A tryptophan sits on a loop of this bacterial DUF3795 domain-containing protein, offering a binder both a broad aromatic face and a hydrogen-bond donor. Our binder is a nanobody. Every structure and binding outcome here is a prediction from modelled complexes, with nothing measured.

Target: MDTGWLAACGLDCGPCEIRLAPADEVAARVVVDWFRSQGWLAEGEGMAQVLDRKMYCTGCLGSRETHWSADCWILTCCVDQRGHDNCAQCERFPCPRLVDWARQNEGYGAALARLQRLHAGSGMPPA

Starting nanobody: QVQLVESGGRLVQTGGSLRLSCAASGDTGGTIMMGWFRQAPGKEREFVAAIKRAGGYAYYADSVAGRFTISRDNAKNTVALQMNSLKPEDTAIYYCAAVSMGMLGRLTNYWGQGTQVTVSS

Numbering runs sequentially along each chain, without an antibody scheme. That tryptophan is target W40, and the nanobody surrounds it with M33, F37, F47, A50, A97, V99 and N109. Mutations always belong to the nanobody, and each variant is built on the reference, the best design so far.

Q: What's the predicted effect of G30L/R53Y/A97G/L107M on binding?

A: Neutral, so the reference stays. In CDR3, M107 keeps leucine's contacts with target I18, W34 and W68 and adds F35, as suits a flexible hydrophobic chain. Y53 gives up the salt bridge to target D71, though nanobody R72 forms one instead, perhaps compensating.

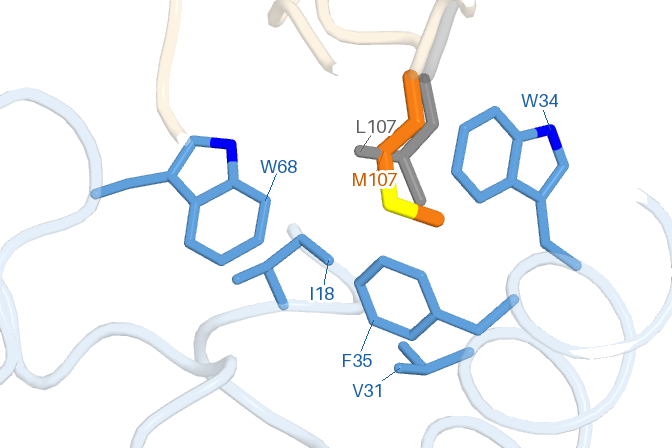
L107M beside target I18, W34, F35 and W68, with the old side chain gray, the new one orange and target residues blue. Each close-up shows one of several predicted models, with close polar atoms joined by dashes; the text counts only contacts that most of the models share.

Q: Is G35K/L107G/T108N a predicted improvement or a regression?

A: A large regression, with no reliable docking arrangement. Glycine removes the side chain that lay against target I18, W34 and W68, while lysine brings bulk and charge near target W40. Either could be responsible.

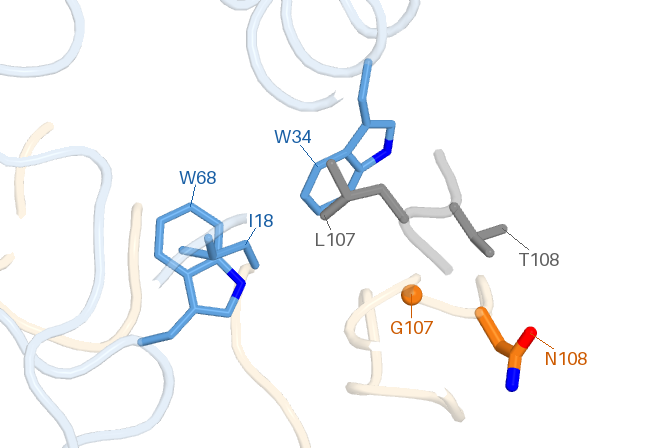
L107G and T108N near target I18, W34 and W68.

Q: Does I32W/G35N/A54P/L107F improve predicted binding?

A: No, it makes it much worse. N35 hydrogen-bonds to target W40, but the nanobody shifts and its framework F37 leaves that ring. W32 loses isoleucine's packing on target W68, and F107 finds no lasting partner. Bigger hydrophobic groups don't necessarily fit better.

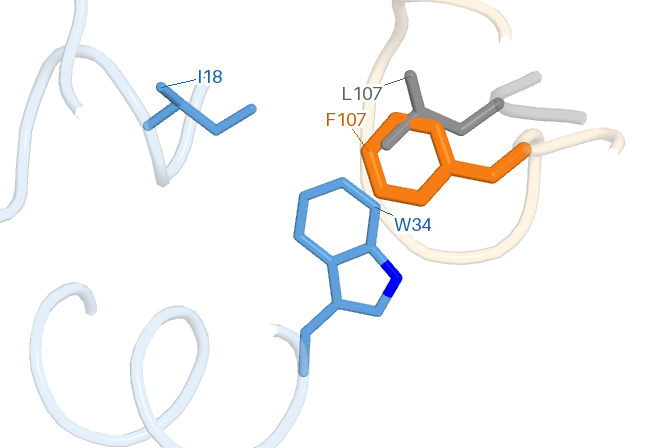
L107F near target I18 and W34, with the earlier binder overlaid.

Q: Where does G29T/M34V/A97Y/L107T stand in predicted binding?

A: Far behind the reference, with no convincing pose. Tyrosine may crowd target W40 where alanine fitted, and the small, polar T107 probably covers target I18 and W34 poorly.

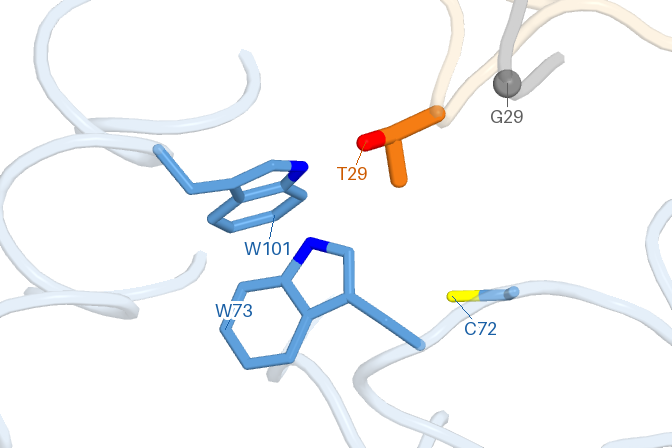
G29T near target C72, W73 and W101.

Q: What effect is A50K/K52W/A54Q expected to have on binding?

A: Strongly negative. In CDR2, W52 packs against target K54, M55 and W68 but drops lysine's hydrogen bonds to the target backbone at K54 and E65. Nanobody Y59 and N109 also lose contacts with target W40, possibly because K50 crowds that area.

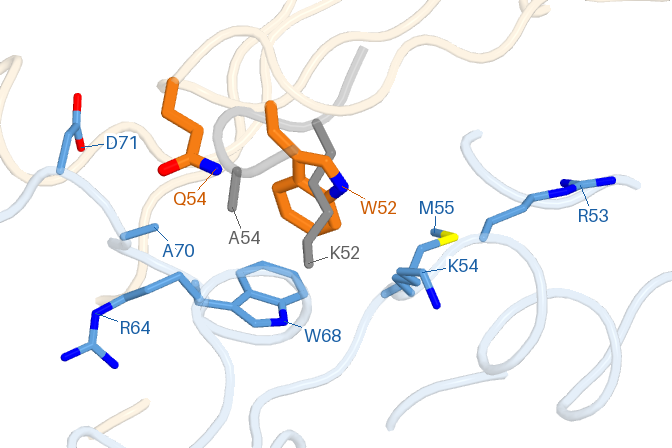
K52W and A54Q among target K54, M55, W68 and A70.

Q: For predicted binding, is I32R/M34I/M103Y a step forward or back?

A: Neither; it performs on par. R32 still packs on target W68 and adds hydrogen bonds to the K54 and H67 backbone, while Y103 trades target N105 and E106 for L11 and G107. The new contacts bring no net gain.

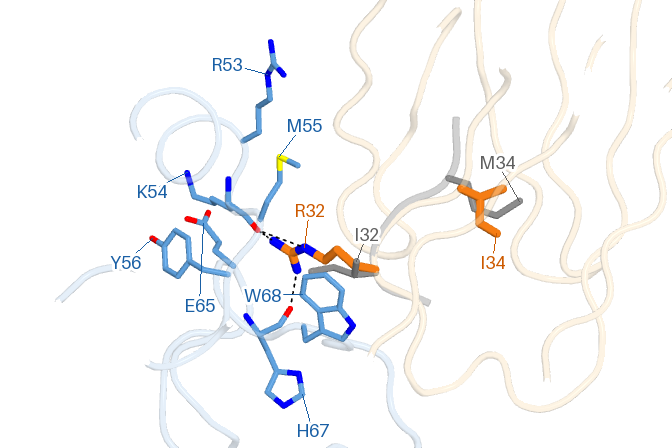
I32R and M34I near target K54, H67 and W68.

Q: Does A50V/R53N/M103T/T108D improve modelled binding?

A: No, it's roughly neutral. V50 keeps its place on target W40, and T103 settles against target L11, G107 and Y108. Position 53 again loses its salt bridge to target D71, which suggests that pairing is dispensable.

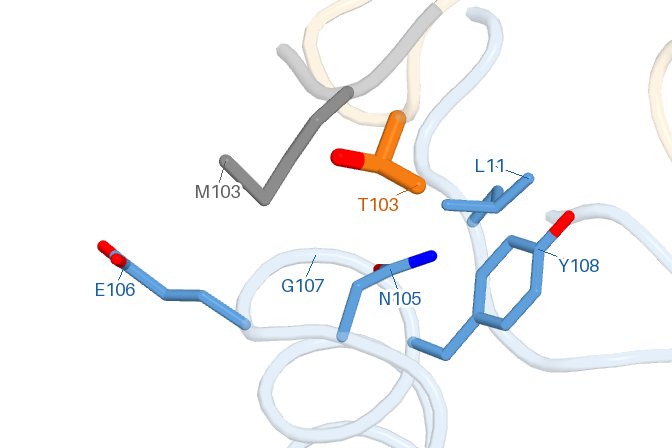
M103T near target L11, G107 and Y108.

Q: Where do the predictions place G29F/Y59F/A98G/M103Q?

A: Ahead of the reference, which it replaces. In CDR1, F29 keeps the backbone hydrogen bond to target S69 and lays a ring against C72, I74, W101 and Y108, a largely hydrophobic patch that glycine couldn't fill. Nearby, nanobody D27 gains hydrogen bonds to target N105 and Y108, while F59 forfeits tyrosine's bond to the target W40 backbone. The CDR1 contacts plausibly explain the gain, but no mutation is tested alone.

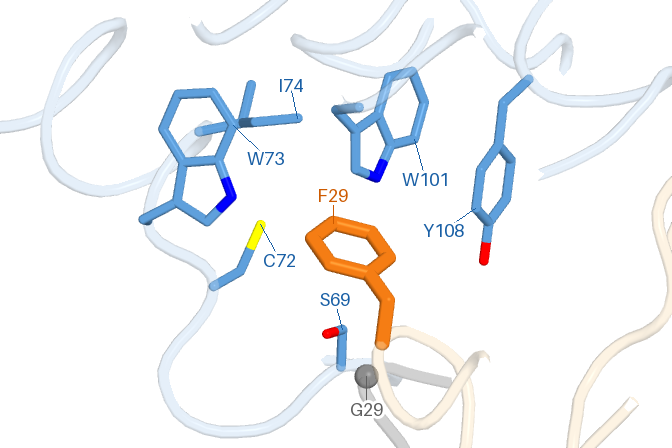
G29F beside target C72, I74, W101 and Y108.

Q: What does G30D/G35I/A50Y do to predicted binding?

A: The effect is negative. D30 reaches target S69, C72 and W73, and I35 packs on target W40, but Y50 leaves that ring for R53, K54 and M55. The nanobody shifts and its D27 loses its new hydrogen bonds. Added bulk around target W40 may force the move.

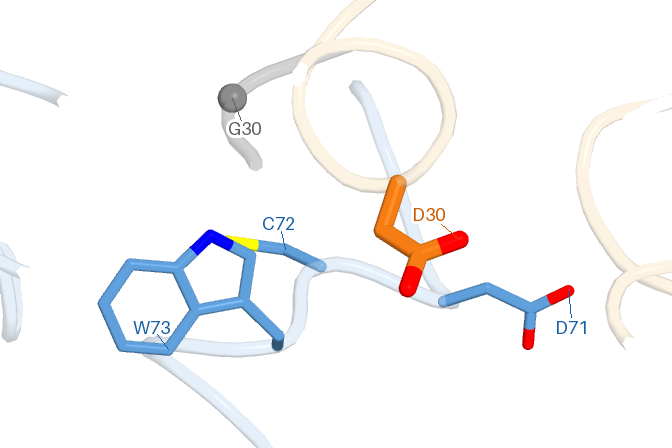
G30D near target D71, C72 and W73, with the earlier binder overlaid.

Q: Is F29S/G98A/V99P/Q103E a computed improvement or a regression in binding?

A: Neither, and the reference stays. S29 keeps the backbone bond to target S69 but vacates the hydrophobic patch, while P99 adds target W68 to valine's contacts with W34 and W40. Either the other mutations compensate, or the ring at 29 matters less than its contacts suggest.

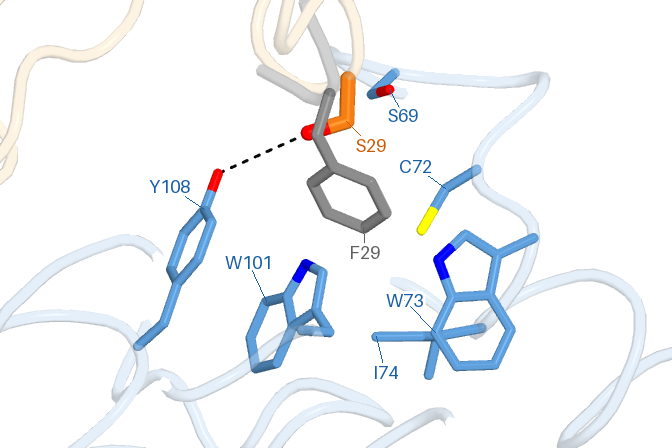
F29S near target S69, I74, W101 and Y108.

Q: Is D27E/G35M/N109G predicted to improve binding?

A: No, it is much worse, and the model finds no dependable pose. Glycine removes the amide that hydrogen-bonded to target Q38 and W40. E27 lengthens another hydrogen-bonding side chain and M35 adds bulk near target W40, so the blame can't be assigned.

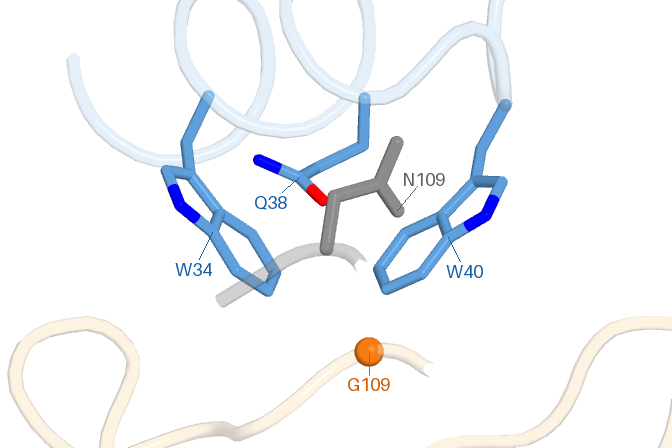
N109G beside target W34, Q38 and W40.

Q: Where does I32F/R53L/F59Y stand in modelled binding?

A: Ahead, and it becomes the reference. F32 extends isoleucine's contact with target W68 to M55 and Y56, and Y59's hydroxyl restores the hydrogen bond to the target W40 backbone. L53, like the arginine it replaces, only grazes target A70. The broader packing and recovered bond may both help.

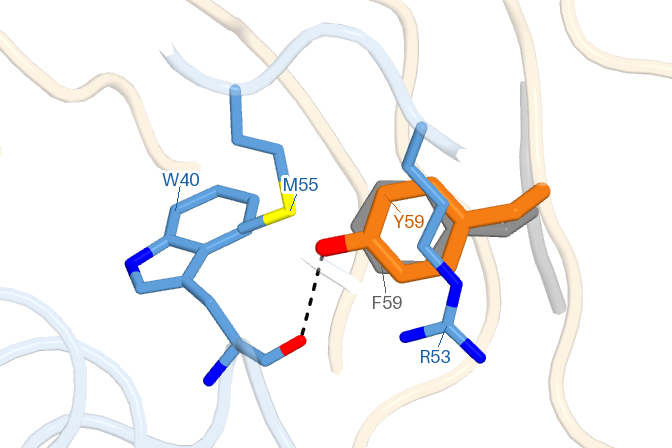
F59Y beside target W40, R53 and M55.

Q: What's the expected effect of G35T/G55S/Y59I/L107I on binding?

A: Strongly negative. T35 hydrogen-bonds to target W40, but I59 loses tyrosine's backbone bond there and its packing on target R53 and M55. I107 retains only target W34, hinting that shape matters as well as hydrophobicity. The pose shifts, costing nanobody F29 its bond to target S69.

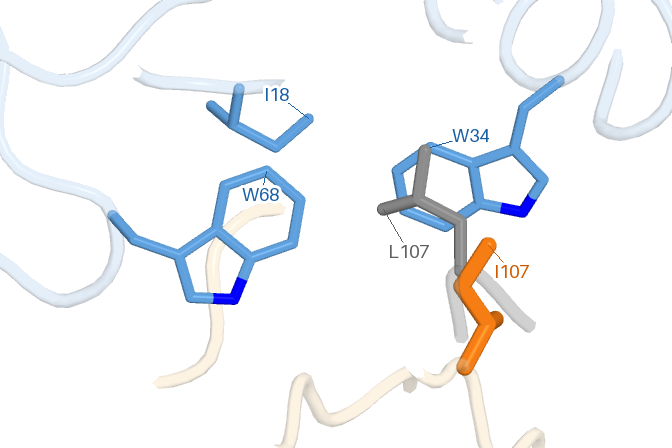
L107I near target I18, W34 and W68.

Q: In predicted binding, is F32I/G55S/Y57R an advance or a regression?

A: A regression. R57 forms a salt bridge with target D52 and S55 packs on target E65, but I32 gives up target M55 and Y56, and nanobody D27 loses its hydrogen bonds. The new charge pair apparently cannot cover the losses.

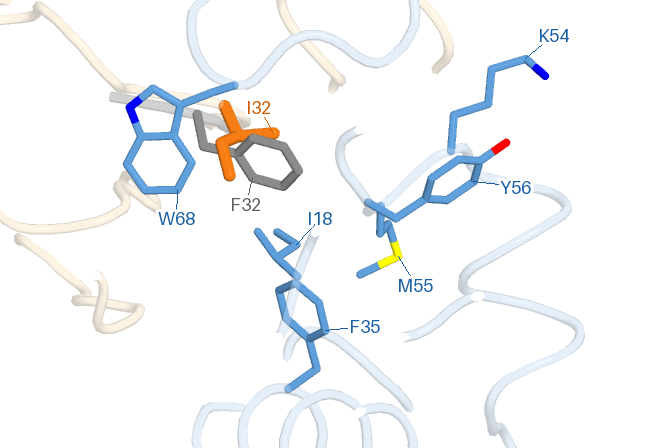
F32I near target M55, Y56 and W68.

Q: Does A54P/Y57F/Y59P/S100W improve computed binding?

A: No, it makes it worse. Removing the tyrosine hydroxyls at 57 and 59 ends their hydrogen bonds to target D52 and the W40 backbone. P54 leaves target A70, and W100 only brushes target Y108. Prolines may also distort CDR2 and the strand beside it.

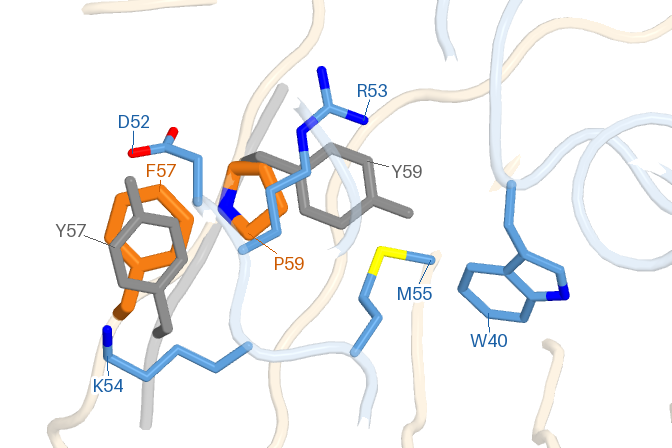
Y57F and Y59P near target W40, D52, R53 and M55.

Q: Where does T31V/K52N/L104Y/N109Q land in predicted binding?

A: Ahead, making it the new reference. The longer Q109 keeps asparagine's hydrogen bonds to target Q38 and W40 and adds packing on W40. N52 keeps the bond to the target K54 backbone but loses the one to E65, while V31 and Y104 make only glancing contact. Nanobody F32 trades target M55 and Y56 for I18 and F35. A snugger fit among the target's aromatic rings may be the benefit.

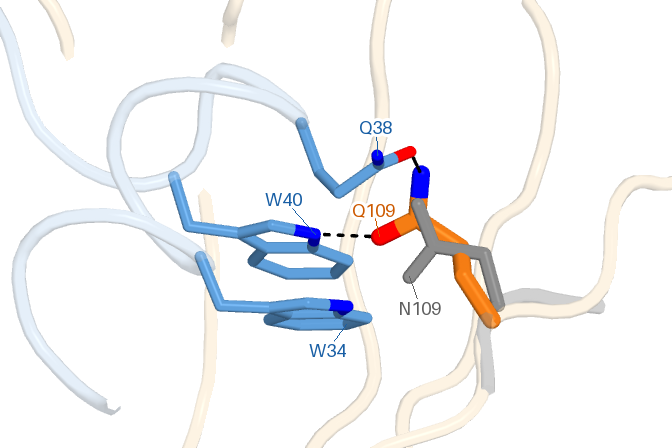
N109Q beside target W34, Q38 and W40.

Q: What's the predicted effect of M34Y/A54H/L107Y on binding?

A: Strongly negative. H54 adds hydrogen bonds to the target backbone at R64 and H67, and Y107 adds target F35 to leucine's contacts. Elsewhere, nanobody G55 and N74 lose hydrogen bonds to target E65 and D71. The contacts don't readily explain so large a drop.

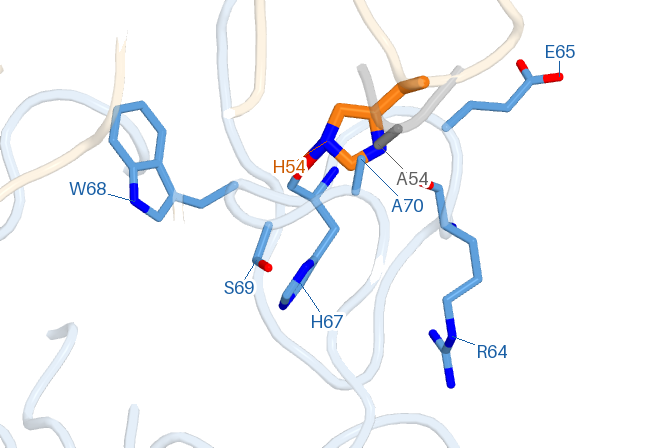
A54H beside target R64, E65, H67 and A70.

The best design overall is the one produced by T31V/K52N/L104Y/N109Q. It has a confidently modelled interface and is predicted to bind far better than the start, from which it differs by G29F/T31V/I32F/K52N/R53L/A98G/M103Q/L104Y/N109Q.

Final nanobody: QVQLVESGGRLVQTGGSLRLSCAASGDTFGVFMMGWFRQAPGKEREFVAAINLAGGYAYYADSVAGRFTISRDNAKNTVALQMNSLKPEDTAIYYCAGVSMGQYGRLTQYWGQGTQVTVSS

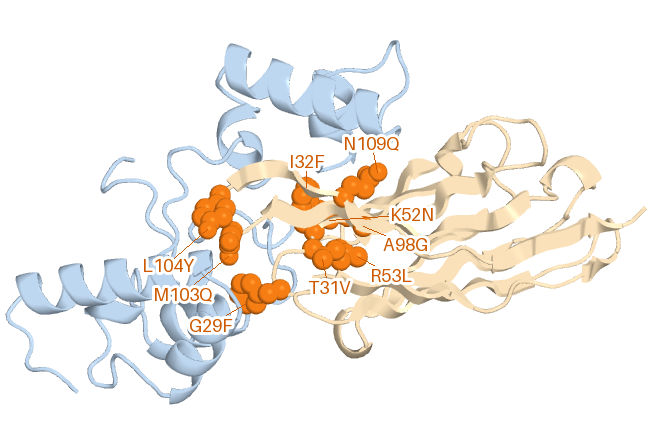
The final complex, with the target pale blue, the nanobody pale orange and side chains that differ from the start as orange spheres.

So what does this target want? The predictions favor enclosing target W40 with nanobody M33, F37 and F47, small residues at 50 and 97, and an amide at 109 that also bonds to target Q38. They favor leucine or methionine at 107 against target I18 and W34, and an aromatic ring at 59 against target R53 and M55, with tyrosine adding a backbone hydrogen bond. In CDR1, the best model uses F32 against target I18, F35 and W68, and F29 against target I74, W101 and Y108, though a variant with serine at 29 holds level. Nanobody positions 53 and 103 appear tolerant.

The predictions disfavor replacing nanobody G35, A54 or G55, putting large residues at 50 or 97, and using glycine, beta-branched or aromatic residues at 107. These mutations always come with others, so each warning is an inference. Above all, the models favor additions that preserve the existing fit, since many variants gain hydrogen bonds and still fall behind.